# Sequence changes in a minibinder against a bacterial toxin-antitoxin repressor

The target was a bacterial cytotoxic translational repressor of a toxin-antitoxin stability system.

Target sequence: MKWIIETTKKAGKQLNKLPESARLAYFTLAKEMELYGPYRTNWQHYGKLKNSDDCYHCHIVSGKPTYVVCWEIQDKKLKILEVYYVGTHENVPY

Starting binder sequence: DAYEKIFKEFKEAFRSAPGSTDAQVSIFEEFAEKFKEEAKKKGVSDKAFKNADTFANRMMTLIRAMSSEEAVEFMSQFSVKSFISLLQ

Modelled complex:
């Protein structure tokens, strides 16, 4: 069963502004999550966010700037997660 | 430019191989090899090559896990600039 990858309106706008390498990295991560789920230990700095109800993050591009993706598991039974941030490390919502 | 020619040939071949993700993986692997050969002429760092190899392996794994039609649609999201940017 594939996971459903939802995107908030804010994250959708952020995706449109990504440089090309970050776009490639994001869509690779998103396809991985669709096929294999939200637990992406094979991505840099992957982890559950503290004081969160199933929110996770990882770095998709290391450099200046570093790009980060944040997602929340919405429903484990229906396999739904939502990406709510795609942007630079300096502006992360955590 | 040489990157653009390599990418154009890749996209044409990748679209023309519907129904076989084994063929699409081979086409992607050949593309990645030609792209790295071109980057080598431009003095791209060893670290950039390692990053590119990591992404190439992820991409081949994903292509194997998709239908051929899904793989074509997935690849249509990217331009030659997407892949050049990985080498920086």
């Amino acid at each position: 069963m594939k996971w459903i990858i939802e995107t908030t309106k804010k994250a959708g706008k952020q995706l449109n502004k990504l440089p090309e390498s970050a776009r490639l990295a994001y869509f690779t991560l998103a396809k991985e999550m669709e096929l294999y789920g939200p637990y992406r230990t094979n991505w840099q700095h992957y982890g559950k966010l503290k004081n969160s109800d199933d929110c996770y993050h990882c770095h998709i591009v290391s450099g200046k700037p570093t790009y980060v993706v944040c997602w929340e598991i919405q429903d484990k039974k229906l396999k739904i997660l939502e990406v709510y941030y795609v942007g630079t490390h300096e502006n992360v919502p955590y | 430019d040489a990157y653009e020619k390599i990418f154009k040939e890749f996209k044409e071949a990748f679209r023309s191989a519907p129904g076989s993700t084994d063929a699409q993986v081979s086409i992607f692997e050949e593309f990645a090899e030609k792209f790295k050969e071109e980057a080598k002429k431009k003095g791209v760092s060893d670290k950039a090559f390692k990053n590119a190899d990591t992404f190439a392996n992820r991409m081949m794994t994903l292509i194997r896990a998709m239908s051929s039609e899904e793989a074509v649609e997935f690849m249509s999201q990217f331009s030659v600039k997407s892949f050049i940017s990985l080498l920086q």

All structures, and the effect of every sequence change, were inferred from computational predictions rather than measured.

## Mutant 1: F74I and F83Y

Given F74I and F83Y in the binder, predicted binding dropped relative to the parent sequence, at this stage the starting design. F74 in helix 4 had rested against target F27 and K31, whereas isoleucine retained only F27. In helix 5, Y83 only grazed target L24, against which F83 had packed. Binder F55 shifted from target A25 and W43 to L24, binder R58 lost target T28, and binder L86 gained target S21. Looser hydrophobic packing may explain the drop, and neither change was kept.

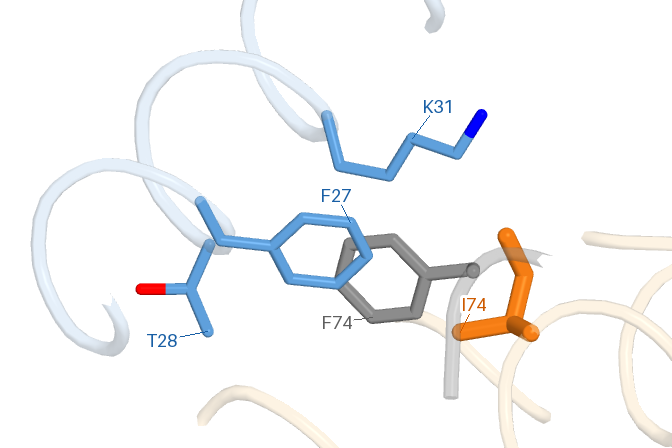
F74I near target F27, T28 and K31, with the old side chain in gray, the new one in orange and target residues in blue. The close-ups each come from a single predicted structure, whose polar contacts are dashed; only those that persist from model to model count as bonds in the text.

## Mutant 2: M59K and L62M

With M59K and L62M, both in helix 3, the modelled complex seemed much more loosely bound, and no reliable pose emerged. M59 had lightly brushed target L24 and T28, while L62 had packed against target T28, K31 and E32. A charge beside a hydrophobic patch or the loss of leucine's branched shape could have been responsible. The pair was discarded.

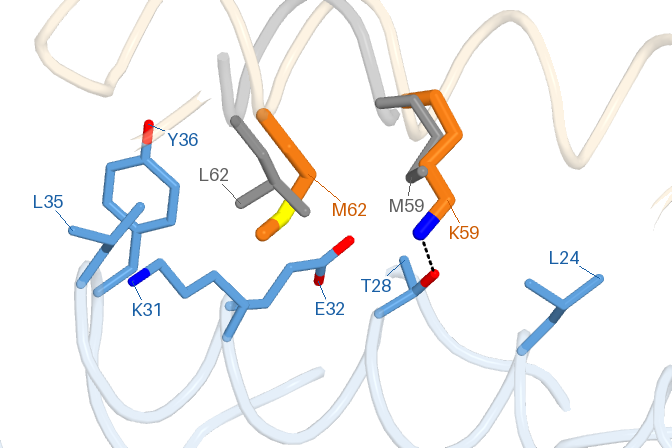
L62M and M59K with target L24, T28, K31 and E32.

## Mutant 3: F55H, A65G, F78W and L86R

Under F55H, A65G, F78W and L86R, predicted affinity went down sharply, and the binder could not be placed with confidence. In the parent sequence, F55 lay against target A25 and W43, loop residue F78 against target L24 and F27, and L86 against target L24. A65 only skirted target L35 and Y36. The rejected set made two hydrophobic positions more polar, enlarged a third and put glycine in a helix, so no single cause could be assigned.

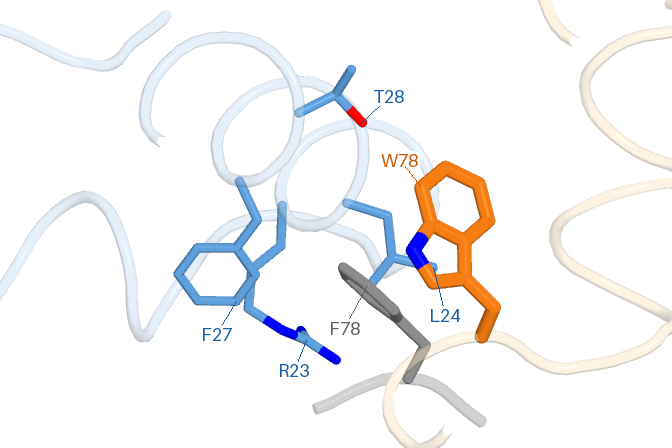
F78W beside target R23, L24, F27 and T28.

## Mutant 4: R58F, L62Y, A65P and S79D

Predicted binding, given R58F, L62Y, A65P and S79D, dropped steeply, leaving no dependable pose. R58 in helix 3 had formed a salt bridge with target E32, hydrogen-bonded to the backbone of target N42 and packed against target T28 and W43. Phenylalanine could supply neither polar interaction. Tyrosine may also have crowded position 62, proline strained helix 3, and D79 repelled nearby target E20. None was retained.

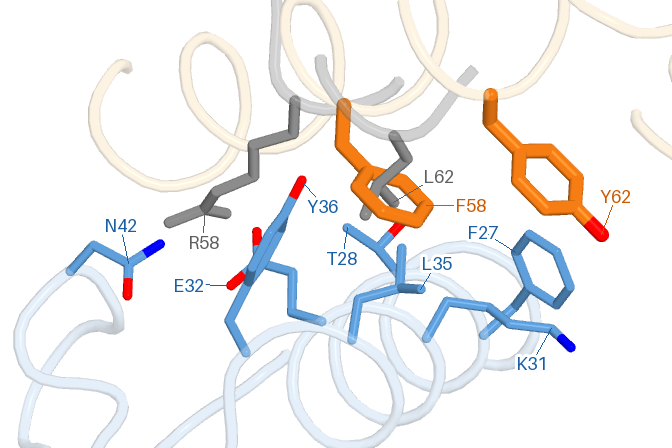
R58F and L62Y with target T28, K31, E32 and N42.

## Mutant 5: F74L and F78Y

With F74L and F78Y, the complex was predicted to be far more loosely bound, and its geometry was uncertain. Both phenylalanines had contacted target F27, with F74 also reaching target K31 and F78 reaching target L24. Removing one ring and adding a hydroxyl to the other plausibly disturbed this shared nonpolar patch. The parent sequence stood.

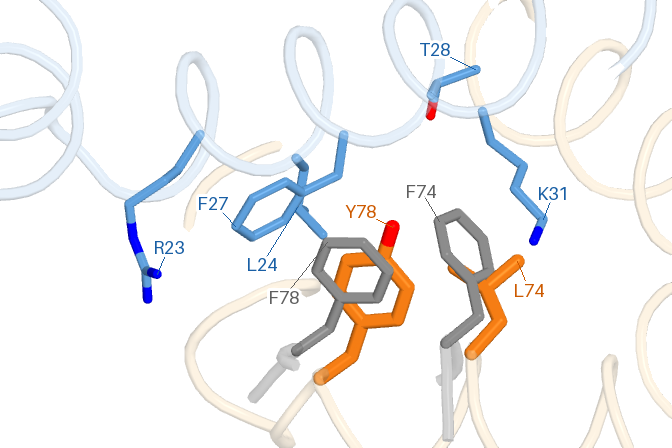
F78Y and F74L around target L24, F27 and K31.

## Mutant 6: M59I and S67P

Under M59I and S67P, predicted affinity went up markedly, and this mutant became the parent sequence. Like the methionine before it, I59 made only glancing contact with target L24 and T28, and loop position 67 had no persistent target contact in either form. Binder F55 gained packing against target L24, while binder F74 lost target F27. These shifts did not readily explain so large a gain. Proline may have stiffened the loop, or isoleucine improved packing within the binder, but neither was tested alone.

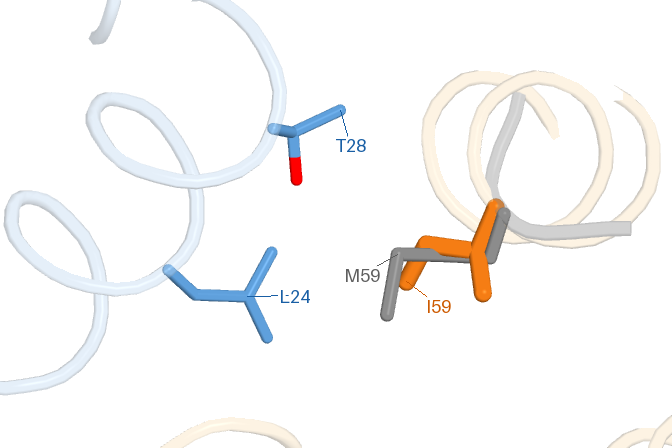
M59I next to target L24 and T28.

## Mutant 7: L86Y

Given L86Y, computed binding to the target dropped substantially. Leucine at this helix 5 position had packed against target L24, and tyrosine kept that contact while adding target S21. The contacts therefore did not account for the loss, although a larger, partly polar ring may have fitted less well than a compact aliphatic chain. L86 was retained.

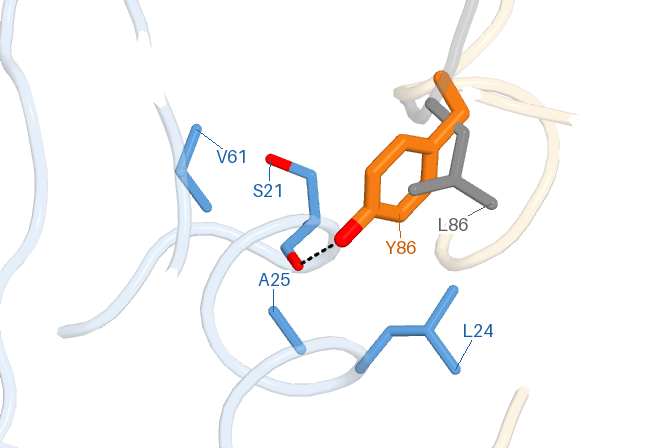
L86Y with target S21, L24, A25 and V61.

## Mutant 8: L62F

With L62F, the predicted complex seemed much more loosely bound, with no trustworthy placement of the binder. L62 had nestled against target T28, K31 and E32, whose side chains offer nonpolar carbon atoms despite their polar groups. Because phenylalanine is also hydrophobic, this single change suggested that the site depended on leucine's size and shape. It was not carried forward.

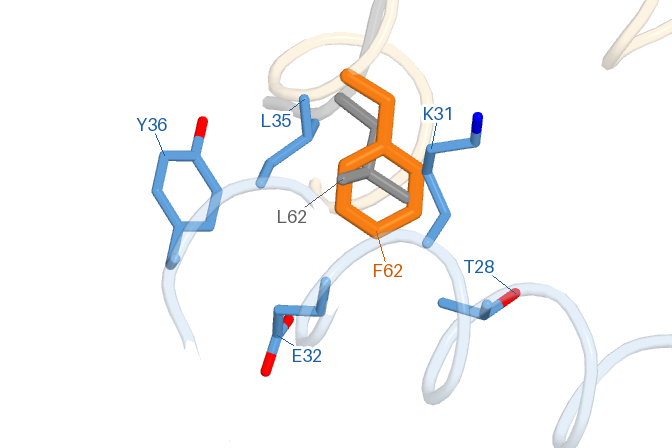
L62F among target T28, K31, E32, L35 and Y36.

## Mutant 9: F55R

Under F55R, modelled affinity went down heavily. Arginine contacted the same target residues as F55 in the parent sequence: L24, A25, T28 and W43. However, binder R58, about one helical turn away, lost its packing against target T28 and its salt bridge with target E32. A charge on this largely hydrophobic surface was probably unfavorable and may have displaced the neighboring arginine. F55 was kept.

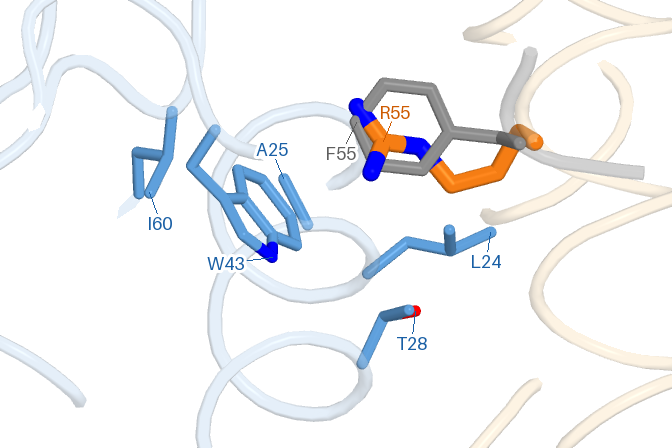
F55R with target L24, A25, T28, W43 and I60.

## Mutant 10: K36L

Predicted binding rose with K36L, and the change joined the parent sequence. Position 36 lay in binder helix 2, where neither lysine nor leucine made lasting contact with the target. No interface contact explained the improvement. Leucine suits helices and may have stabilized the binder's own fold.

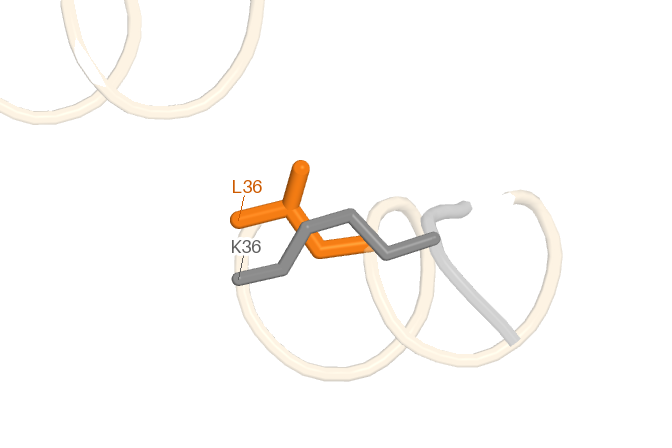
K36L, with no target residue close enough to be drawn.

## Mutant 11: F55Y, L62V, F78I and L86F

With F55Y, L62V, F78I and L86F, the complex was expected to be far more loosely bound, and no credible pose was found. F55, F78 and L86 had all converged on target L24, while L62 lay against target T28, K31 and E32. The replacements were largely hydrophobic, but they enlarged positions 55 and 86 and shrank positions 62 and 78, presumably spoiling the overall fit. The set was rejected.

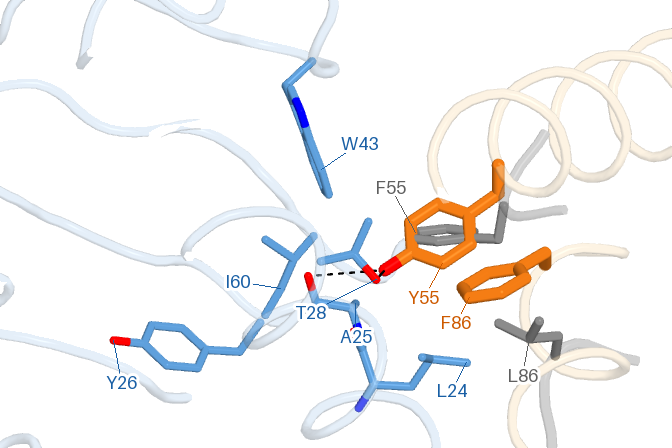
F55Y and L86F near target L24, A25, T28 and W43.

## Mutant 12: K47A

Under K47A, predicted affinity held roughly steady. Although position 47 belonged to helix 3, which supplied much of the interface, neither lysine nor alanine engaged the target consistently. The charge there appeared dispensable, but removing it brought no clear benefit, and the parent sequence kept K47.

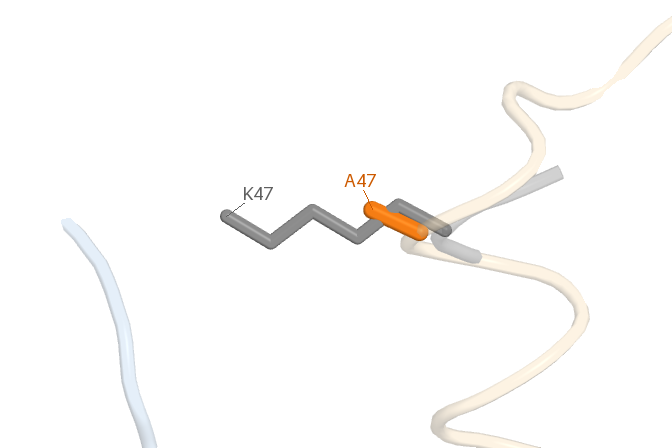
K47A, with no target residue near enough to appear.

## Mutant 13: R58Q and L86E

Given R58Q and L86E, computed binding dropped sharply, and the pose could not be established. Glutamine is shorter than arginine and uncharged, so it could not reproduce the salt bridge from R58 to target E32. Glutamate replaced the leucine that had lain against hydrophobic target L24. Either change could have been costly, and both were discarded.

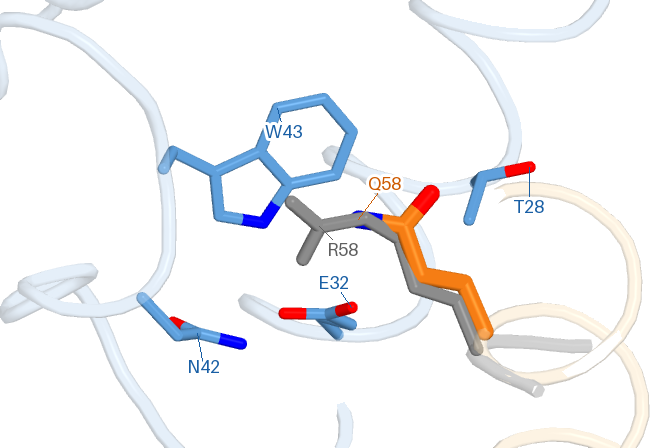
R58Q, laid onto the pose of the parent sequence, with target T28, E32, N42 and W43.

## Mutant 14: E70S and L86R

With E70S and L86R, the modelled complex seemed much more loosely bound. E70 in helix 4 had formed salt bridges with target K2 and K31, despite lying near the like charge of target E34, whereas serine made no stable contact. R86 still packed against target L24. Binder F74 regained target F27, but binder R58 lost target T28 and its salt bridge with target E32. The lost charge pairs probably contributed, as may the new charge beside L24, and the pair was set aside.

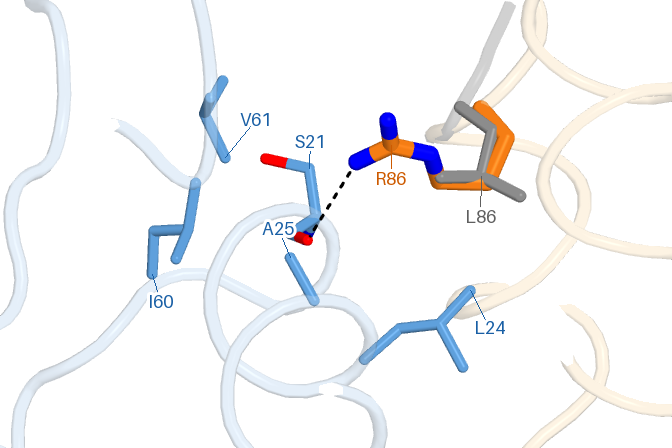
L86R beside target S21, L24, A25, I60 and V61.

## Mutant 15: K5R

Under K5R, expected affinity stayed essentially level. The change preserved a positive charge in binder helix 1, at a position with no sustained target contact before or after. It gave the interface nothing new and was not adopted.

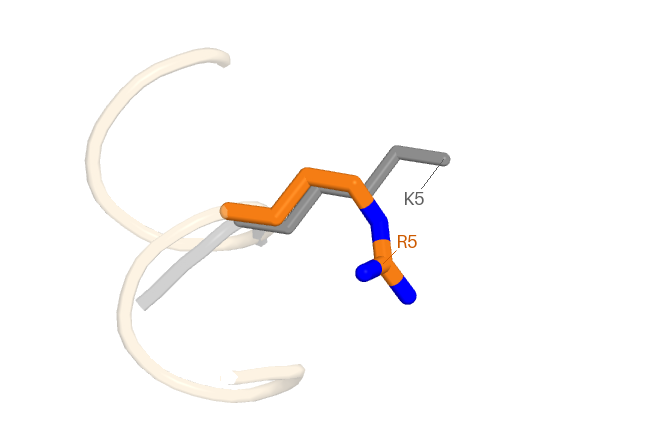
K5R, with no target residue within drawing range.

## Mutant 16: F55M

Predicted binding, given F55M, stayed about level. Methionine covered target L24, A25, T28 and W43 as phenylalanine had, and binder F74 recovered its contact with target F27. Together with the result for F55R, this suggested that position 55 needed a sizeable nonpolar side chain but not necessarily a ring. With no clear gain, the parent sequence kept F55.

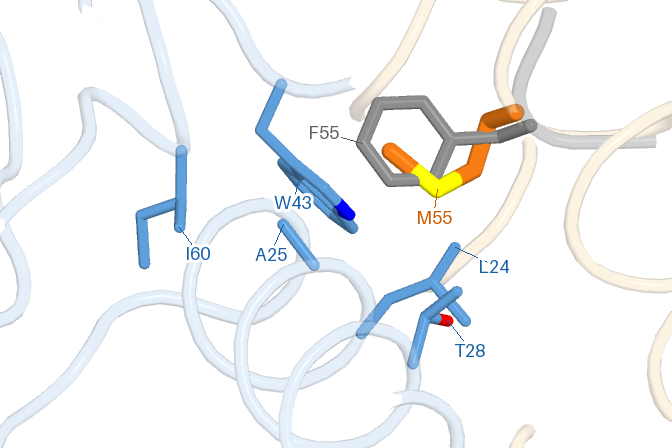
F55M against target L24, A25, T28 and W43.

## Mutant 17: L62W, F74W, S82V and F83W

With L62W, F74W, S82V and F83W, the complex was predicted to be far more loosely bound and had no well-defined pose. Tryptophans replaced L62, which had packed against target T28, K31 and E32, F74 against target K31, and F83 against target L24. Valine removed the hydroxyl of S82, a residue that had hydrogen-bonded to target E20. Crowding was a likely cause, in line with L62F, and none of the changes was kept.

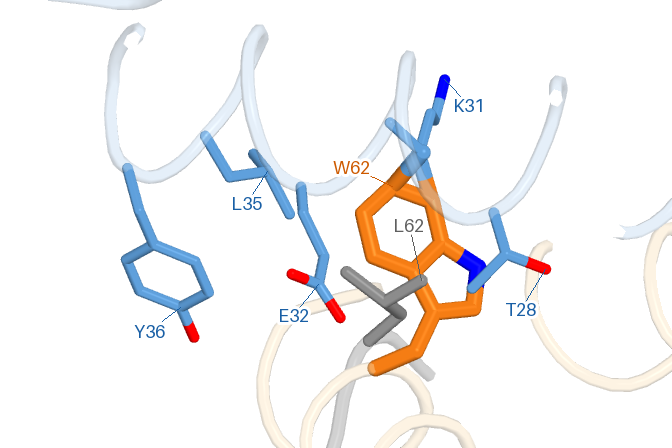
L62W with target T28, K31, E32, L35 and Y36.

## Mutant 18: F55P, R58K, L62I and S85T

Under F55P, R58K, L62I and S85T, computed affinity went down steeply, and no convincing pose remained. Proline removed the ring of F55 and probably distorted helix 3. Lysine kept the charge of R58 but lacked the guanidinium group suited to engaging both target E32 and the N42 backbone. The remaining changes introduced beta-branching at position 62 and at position 85, where serine had contacted target E20 and S21. Their separate effects were unresolved, and the set was dropped.

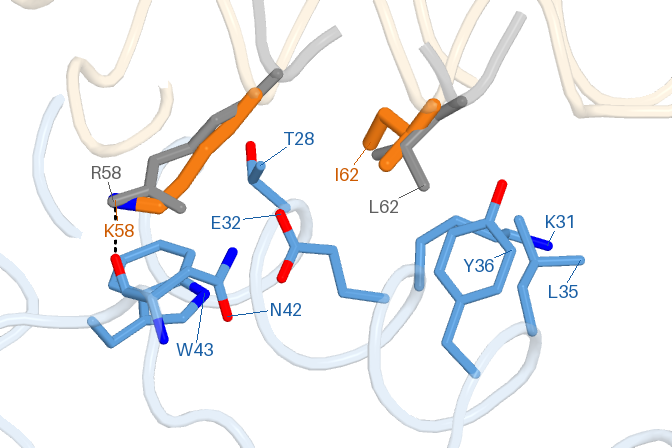
R58K and L62I with target T28, K31, E32, N42 and W43.

## Mutant 19: K8R, A48G, S82G and S85E

Given K8R, A48G, S82G and S85E, predicted binding rose, and all four were carried forward. Positions 8 and 48 had no regular target contact before or after. In helix 5, S82G gave up a hydrogen bond to target E20 and packing against target L24, leaving only faint contacts. S85 had hydrogen-bonded to the backbone of target S21, whereas E85 did so to the backbones of both E20 and S21 while still packing against them. Binder S79 gained a hydrogen bond to target E20, and binder L86 gained packing against target S21. Glutamate may have capped the start of this target helix, but no change was isolated.

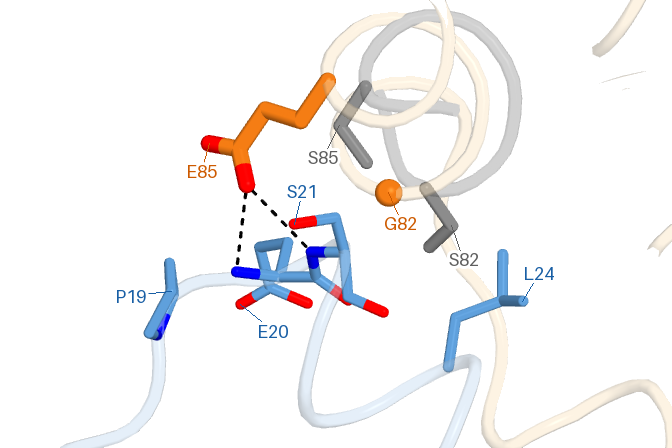
S85E and S82G beside target P19, E20, S21 and L24.

## Final sequence and target preferences

Mutant 19 was the best design overall, combining K8R, K36L, A48G, M59I, S67P, S82G and S85E. It had a confidently modelled interface and was predicted to bind far better than the starting design.

Final binder sequence: DAYEKIFREFKEAFRSAPGSTDAQVSIFEEFAEKFLEEAKKKGVSDKGFKNADTFANRIMTLIRAMPSEEAVEFMSQFSVKGFIELLQ

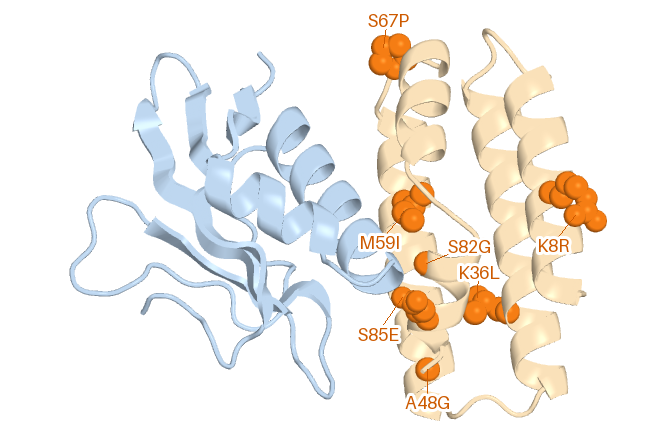
The final complex, with the target in pale blue, the binder in pale orange and side chains that differ from the start as orange spheres.

The predictions favored a closely fitted hydrophobic center over target L24, A25, F27, T28, W43 and the side chain of K31. On the binder, this meant phenylalanine or methionine at position 55 and leucine at 62 and 86, all supported by single changes. Phenylalanines at 74, 78 and 83 also appeared preferred, although they were only changed in combination. Binder M66, Q77 and K81 added packing but were never varied.

Around this center, the favored design placed complementary polar groups, also tested only in combination. Binder R58 paired with target E32 and the N42 backbone, and binder E70 with target K2 and K31. Binder S79 hydrogen-bonded to target E20, and binder E85 to the backbone of target E20 and S21.

The predictions argued against a positive charge at position 55, bulky rings at 62 or 86, and changes that cost R58 its salt bridge. They instead favored preserving the central side chains and varying positions at the edge of the interface or outside it, where every improvement arose.